# Antibody substitutions against a polyhydroxyalkanoic acid synthase

The target is polyhydroxyalkanoic acid synthase from an Ignavibacteria bacterium, possibly a single domain of it: MSKMKVSVPHNLGEGEAVRRVSSLIQELKNQFGSQVTDVRESWNGNRGVFSFRAMGMAVDGELSVHPSKVEVEGNLPLAALPFKGTIESTIRNKLENLLS

The starting antibody Fv, numbered sequentially along each chain, is: VH: QVQLVQSGAELKKPGSSVKVSCKASGYNITLSYINWVKQAPGQGLEWIGRIEPGDGEAHYNQDFKDKATLTVDKSTNTAYMELSSLRSEDTAVYYCARLFFFIDLDWGQGTLVTVSS VL: DIQMTQSPSTLSASVGDRVTITCKASENIYGVLSWYQQKPGKAPKLLIYGGSYLFTGVPSRFSGSGSGTDFTLTISSLQPDDFATYYCGQMNEDGETFGQGTKVEVK

The predicted pose of the binder on its target:
Amino acid sequence: MSKMKVSVPHNLGEGEAVRRVSSLIQELKNQFGSQVTDVRESWNGNRGVFSFRAMGMAVDGELSVHPSKVEVEGNLPLAALPFKGTIESTIRNKLENLLS
Amino acid sequence: QVQLVQSGAELKKPGSSVKVSCKASGYNITLSYINWVKQAPGQGLEWIGRIEPGDGEAHYNQDFKDKATLTVDKSTNTAYMELSSLRSEDTAVYYCARLFFFIDLDWGQGTLVTVSS
Amino acid sequence: DIQMTQSPSTLSASVGDRVTITCKASENIYGVLSWYQQKPGKAPKLLIYGGSYLFTGVPSRFSGSGSGTDFTLTISSLQPDDFATYYCGQMNEDGETFGQGTKVEVK
């Protein structure tokens, strides 16, 4: 497993940031739900822990919503290692667009 | 159900350009990279490039960086590849493919581009 | 660039034969290897991903093995639908490269 970490600032405040992140997560589930299995999501306050299996490969991580930023940390399968930088950039770009 | 539907065959003269479309249905095109692949007649598969649909950043095979331009139109859920300064060696079937978890999972049906003098 | 060397280029076989195709990467690809089947006039179709995972709907006679740089696609008992060209492919942040293909044809 390889760790990745992304942090994106925002001016929305916690409540609106949580709402937007939750909506994006639901959209991703709807778009890719048939291509992933074992989806688990658990929130404790503004911190979400998630895991899923895509194409037999396990992914897990944590998402933290703060008043002025959102942070994502994840454990990537070995097969994703050659793409770690691309994955981080993709997550960063999506969150920047979402939280703007 | 994810589908990629490409534009129809093109017959072009040397020196002209062509723009191939790849329309996605069943998912939001901004959620996945789109790869483009060339297959010349009787030949294997050659990667052209991929486009990150969120910011429109494209990553090209060195051999195609002066030949291909990749774009995405989010409002029509469509990716495009433009080939410039066409030559006979650009005659090929061109495929788009949706990248899912580092795999070319869903392929378009292919677009034959024929360049003849 | 990572080079993918596929062998053999052409393979003549009969229905029922065990078919083995190999793919070598010029450097470690961390198991990020896929196998595709292509029939004339059709797009490639994913068979195996991650070196050994069978894609949904693909018959169990197909299997993949290998790690690091050396990978193998096996068809345990060739069927009439399996005469096609097969490609391995690898992908990373720098791009994607394919083997040159293996045409499996009727003996």

All structures and effects described here come from a structure prediction model, not from measurements, and real binding may differ.

## CDR-L3 and CDR-H2

What does light E93D, in CDR-L3, do to the starting design? The modelled interaction gets stronger. Light E93 lies against target P82, F83, G85 and T86 and hydrogen-bonds to the backbone of K84, G85 and T86. The shorter D93 gives up the K84 bond but keeps those to G85 and T86, adding a further bond to T86 and a backbone-to-backbone bond with P82.

Elsewhere, heavy R50 gains a hydrogen bond to target T86, heavy L31 reaches target K94, and light Y30 reaches target L78. A shorter, less flexible acid may let the loop settle more closely against this helical stretch. The variant becomes the baseline, the design on which later substitutions are made and against which they are judged.

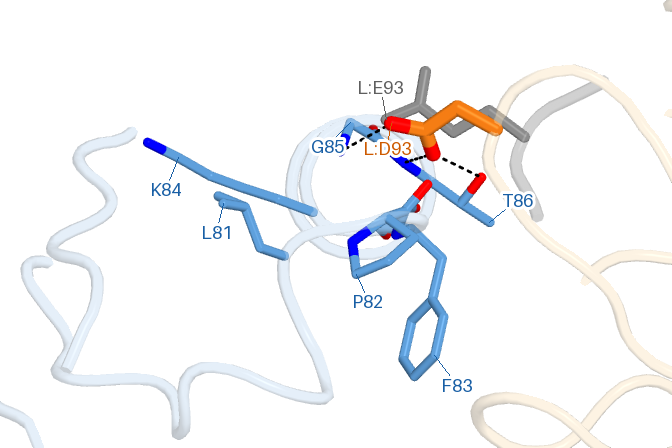
Light E93D beside target P82 through T86, with the old side chain in gray, the new one in orange and target residues in blue. The close-ups each come from a single predicted structure, whose polar contacts are dashed; the discussion ignores those that don't recur across predictions.

How does heavy E52R, in CDR-H2, fare? It is much less likely to bind, by the model. Heavy E52 rests against target N93, whereas the arginine variant cannot be placed reliably on the target. Arginine is longer and reverses the charge, which could be awkward near heavy R50 and target K94, both positive. The baseline keeps E52.

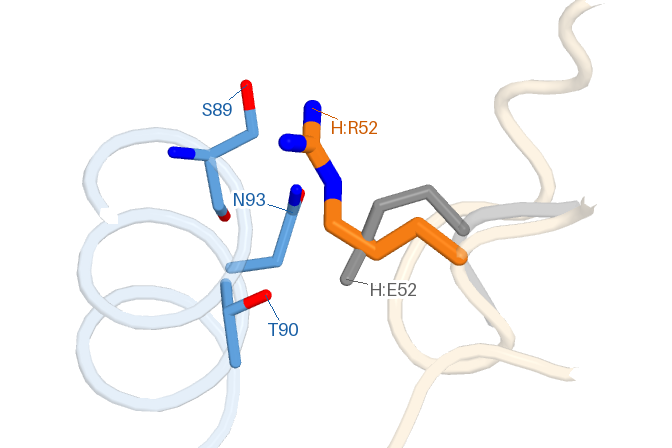
Heavy E52R, overlaid on the baseline pose, with target S89, T90 and N93.

What happens with light D93N? The calculation strongly disfavors it. The hydrogen bonds from light D93 to target G85 and T86 have no counterpart to inspect, because the variant yields no trustworthy complex. Asparagine is nearly the same size as aspartate, but it is neutral and trades an accepting oxygen for a donating NH2 group. Since both glutamate and aspartate engage this spot, the likely requirement is a carboxylate facing the target's backbone NH groups. D93 stays.

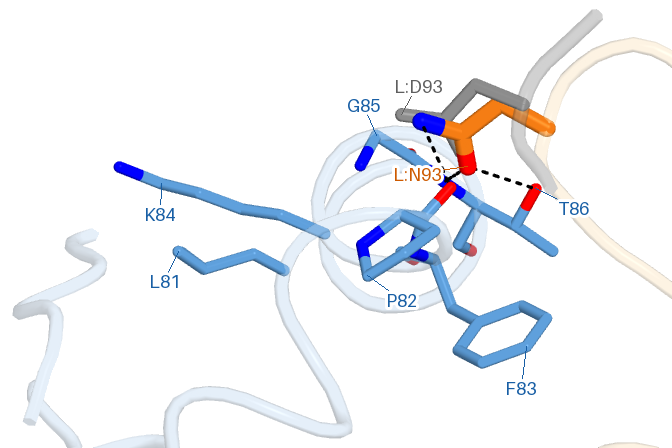
Light D93N beside target P82, F83, K84, G85 and T86.

## CDR-H3, CDR-L1 and CDR-L2

What is the combined effect of heavy F100V and light G31E/V32A? The calculation favors this variant. In CDR-H3, heavy F100 covers target F32, Q35, A54 and M55, while the smaller valine keeps only Q35. In CDR-L1, light G31 has no consistent partner, but E31 lies against target L78 and A79. Light position 32 moves from target A79 to P82 as it shrinks to alanine.

Heavy F102 now reaches target A79, which light Y30 leaves. Light Y49 gains contact with target M57 and a hydrogen bond to the backbone of target M55. Removing bulk may allow the neighbouring aromatic residues to seat better, though no single substitution can be credited. All three enter the baseline.

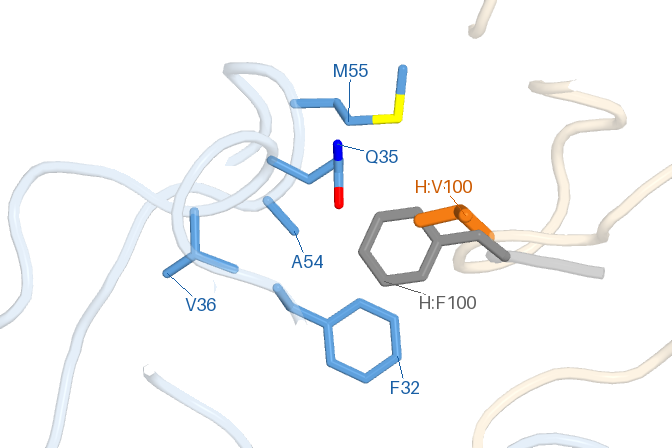
Heavy F100V with target F32, Q35, V36, A54 and M55.

How does light A32I compare with this baseline? The modelled interaction gets much weaker. Light A32 touches target P82, whereas isoleucine sits on A79, as valine did earlier. Heavy F102 and light E31 both lose A79, and light Y49 loses its hydrogen bond to the target M55 backbone.

New contacts, from heavy F101 to target Q35 and V36 and from light Y30 to target A79, evidently do not compensate. A branched side chain here seems to take space that other residues use better, so A32 is retained.

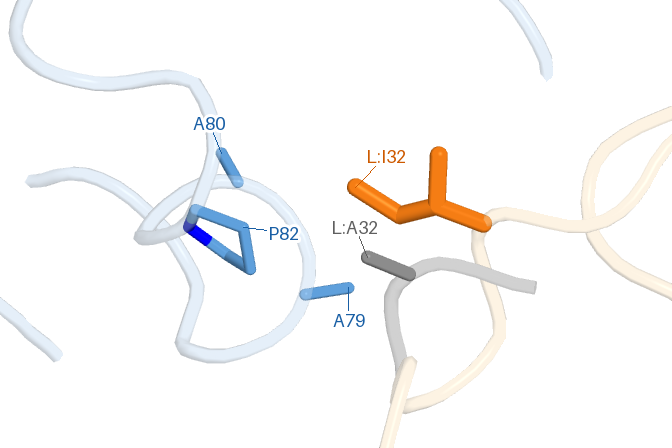
Light A32I near target A79, A80 and P82.

What about light I29L, in the same loop? The predicted interaction is essentially unchanged. Isoleucine and leucine both only graze target P82. Exchanging similar hydrophobic residues at the fringe of the interface plausibly gives the target little to distinguish, and the baseline keeps I29.

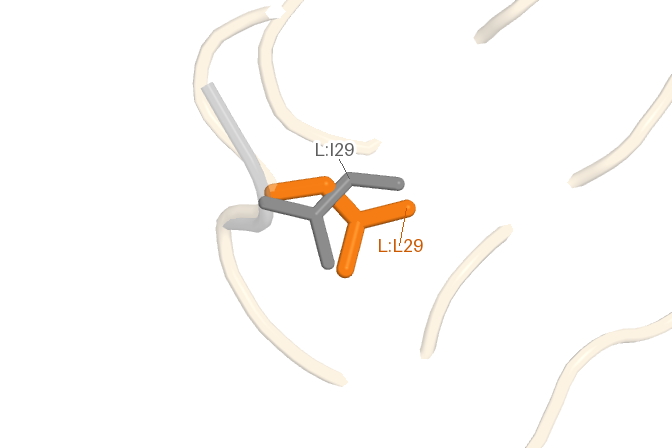
Light I29L, with no target residue close enough to be drawn.

How does the model respond to heavy F102Y, in CDR-H3? Binding becomes far less likely in the prediction. Heavy F102 nestles among target M57, A79, A80 and F83, but tyrosine retains only F83. All these partners are nonpolar, so the added hydroxyl probably finds neither room nor a hydrogen bond to repay its burial. F102 remains.

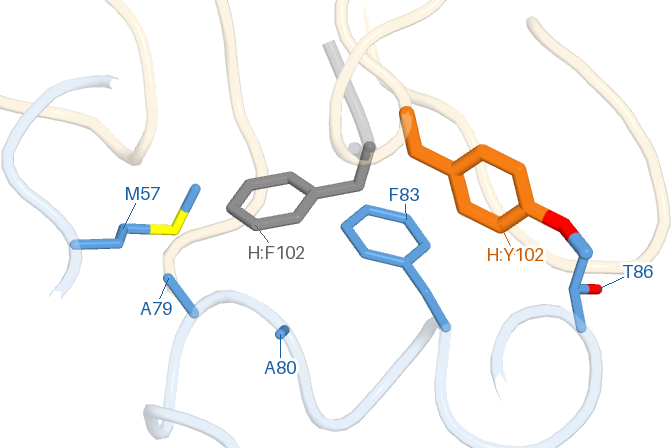
Heavy F102Y with target M57, A79, A80, F83 and T86.

What does the opposite exchange do at light Y53F, in CDR-L2? The calculation rates it about level with the baseline. Light Y53 lies against target G56 and M57, and phenylalanine keeps the M57 contact. The ring appears to supply what matters here, with little contribution from the hydroxyl or the G56 contact. Y53 is kept.

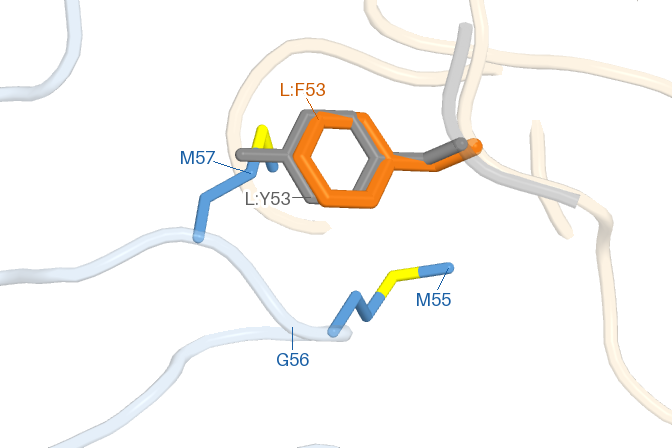
Light Y53F beside target M55, G56 and M57.

## CDR-H1 and the light-chain surface

What follows from heavy L31G, in CDR-H1? This variant is more likely to bind, by the model. Heavy L31 presses against target Q31 and F32, which glycine hardly reaches, while heavy V100 gains contact with target M55.

The lost packing does not itself explain the improvement. Perhaps removing the leucine, or freeing the backbone, lets CDR-H3 settle closer to the target. Heavy G31 is carried into the baseline.

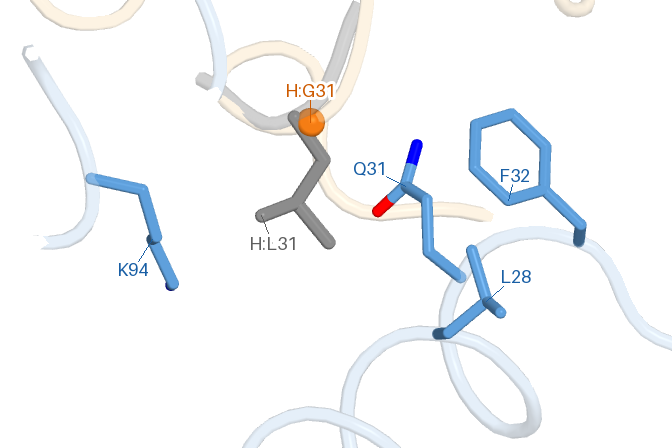
Heavy L31G with target L28, Q31, F32 and K94.

Where does light E31H leave the design? The calculation disfavors it heavily. Light E31 rests on target A79, and with histidine the model finds no dependable binding arrangement. Losing the negative charge or introducing a rigid ring could be responsible, but a contact with alanine does not explain so large an effect. Earlier baselines engage the target with glycine here, so an acid is not an absolute requirement. E31 stays.

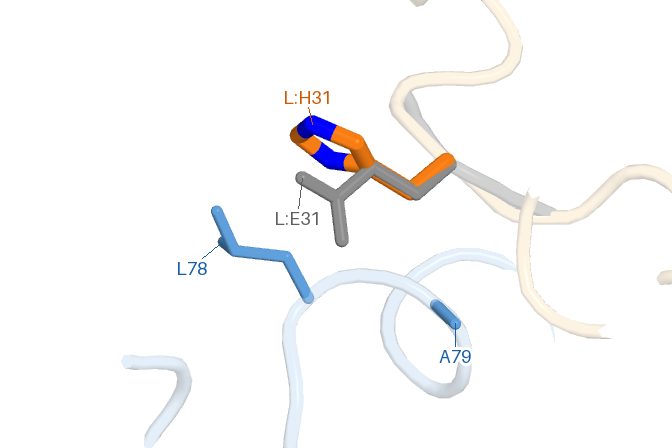
Light E31H, superposed on the baseline pose, near target L78 and A79.

What is the result of light Y30D/Y49D/N92G? The variant is far less likely to bind, by the model. In the baseline, light Y30 covers target L81 and P82, and light N92 also touches P82. Light Y49, a framework residue, lies on target M55 and M57 and hydrogen-bonds to the M55 backbone.

No convincing complex emerges for the variant. Replacing broad rings with short acids beside nonpolar residues is a plausible cause, although the glycine could also unsettle CDR-L3. Their effects cannot be separated, and none is adopted.

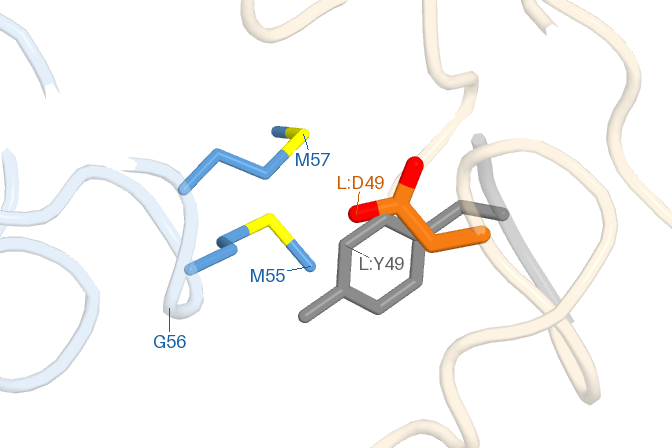
Light Y49D, placed on the baseline pose, with target M55, G56 and M57.

## CDR-H2 and positions across both chains

How does heavy R50F, in CDR-H2, perform? The modelled interaction weakens sharply. Heavy R50 lies against target F83, yet offering that ring an aromatic partner leaves the antibody without a well-defined position on the target. Arginine combines reach, a positive charge that can interact with a ring, and hydrogen-bond donors, as its earlier bond to target T86 illustrates. Phenylalanine probably cannot replace that combination, and R50 is retained.

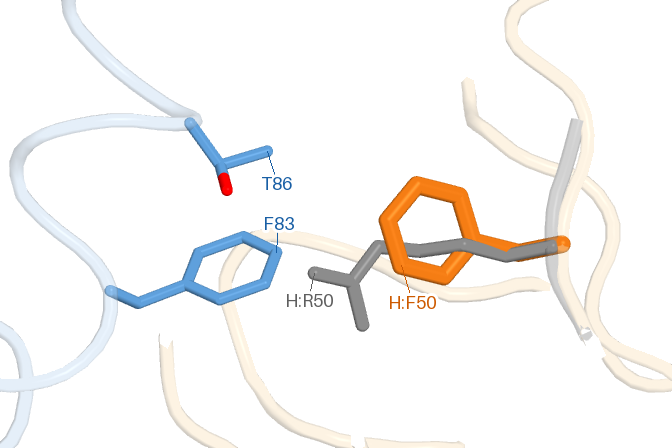
Heavy R50F, overlaid on the baseline pose, beside target F83 and T86.

What comes of light E31R/Y49K/F55H? This combination is strongly disfavored by the calculation. Light R31 keeps target A79 and adds L78, including a backbone-to-backbone hydrogen bond. Light K49 still touches target M55 and M57 but lacks the tyrosine's hydrogen bond. Light H55 loses the steady contact that F55 makes with target M55.

Light A32 gains target A79 and light Y53 gains target G56, while heavy D55 loses its hydrogen bond to target N93. Poorer aromatic coverage of the methionines, or the added positive charge, may outweigh the new contacts. No one substitution can be blamed, and the baseline stands.

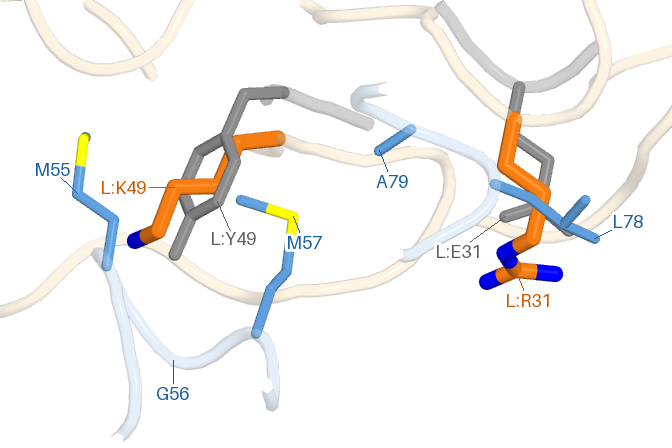
Light Y49K and E31R with target M55, G56, M57, L78 and A79.

What happens when heavy R50V/D55E accompanies light Y53W? Predicted binding becomes much less likely. In the baseline, heavy R50 meets target F83, heavy D55 hydrogen-bonds to target N93, and light Y53 rests on target M57. The variant has no reliable placement.

Losing the arginine is a reasonable suspect, given heavy R50F, but the longer acid or the bulkier tryptophan might also fit badly. None of these substitutions is carried forward.

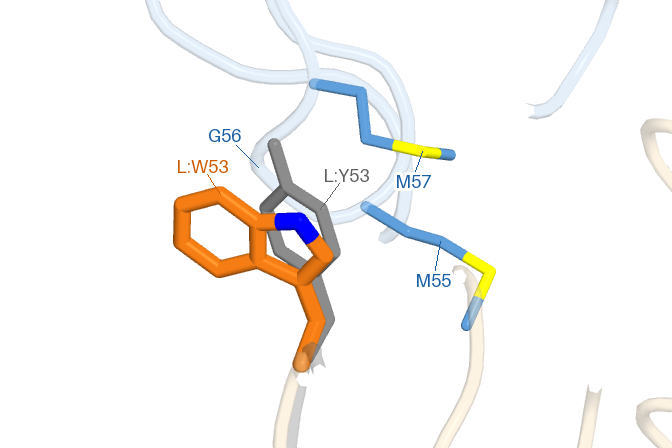
Light Y53W, superposed on the baseline pose, with target M55, G56 and M57.

How does heavy G31S/R50K with light N92T fare? By the model, it is far less likely to bind. Heavy G31 only skims target Q31 and F32, heavy R50 contacts target F83, and light N92 contacts target P82. With the substitutions, the prediction settles on no credible complex.

Lysine preserves the charge but lacks arginine's flat guanidinium group, which may matter against F83. Serine and threonine could also alter their loops, so this variant does not prove that lysine alone is harmful. The baseline is unchanged.

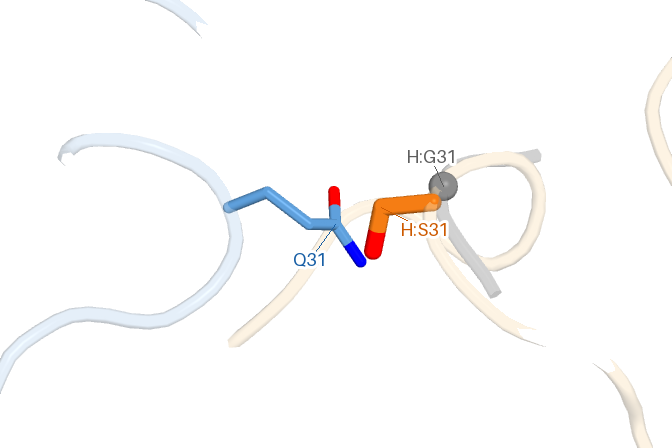
Heavy G31S, placed on the baseline pose, near target Q31.

## The assembled interface

The best design carries heavy L31G/F100V and light G31E/V32A/E93D. The calculation favors it far above the start, with moderate confidence in its interface.

Its sequence is: VH: QVQLVQSGAELKKPGSSVKVSCKASGYNITGSYINWVKQAPGQGLEWIGRIEPGDGEAHYNQDFKDKATLTVDKSTNTAYMELSSLRSEDTAVYYCARLVFFIDLDWGQGTLVTVSS VL: DIQMTQSPSTLSASVGDRVTITCKASENIYEALSWYQQKPGKAPKLLIYGGSYLFTGVPSRFSGSGSGTDFTLTISSLQPDDFATYYCGQMNDDGETFGQGTKVEVK

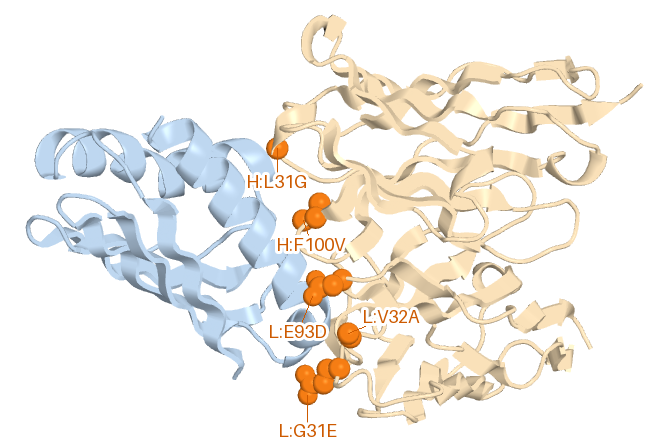
The whole final complex, with the target in pale blue, the antibody in pale orange and side chains that differ from the start as orange spheres.

## What the target asks of a binder

The predictions favor a short carboxylate at light 93, facing target G85 and T86, and an unhydroxylated ring at heavy F102, among target M57, A79, A80 and F83. They also favor arginine at heavy 50 beside target F83. Heavy E52 and D55 hydrogen-bond to target N93 in the final model, though only E52 is tested alone.

Target M55 and M57 are covered by nonpolar CDR-H3 residues and the rings of light Y49, Y53 and F55, while light Y30 covers target L81 and P82. Small residues are favored at heavy 31 and light 32. Heavy V100 and light E31 belong to a favored combination, and light 29 and 53 tolerate the conservative exchanges tried.

The calculation argues against an amide at light 93, tyrosine at heavy 102, isoleucine at light 32, histidine at light 31, arginine at heavy 52 and phenylalanine at heavy 50. Combinations that replace the light-chain rings with charged or polar residues are also disfavored. Overall, the model prefers precisely placed acids and well-fitted nonpolar packing to added bulk.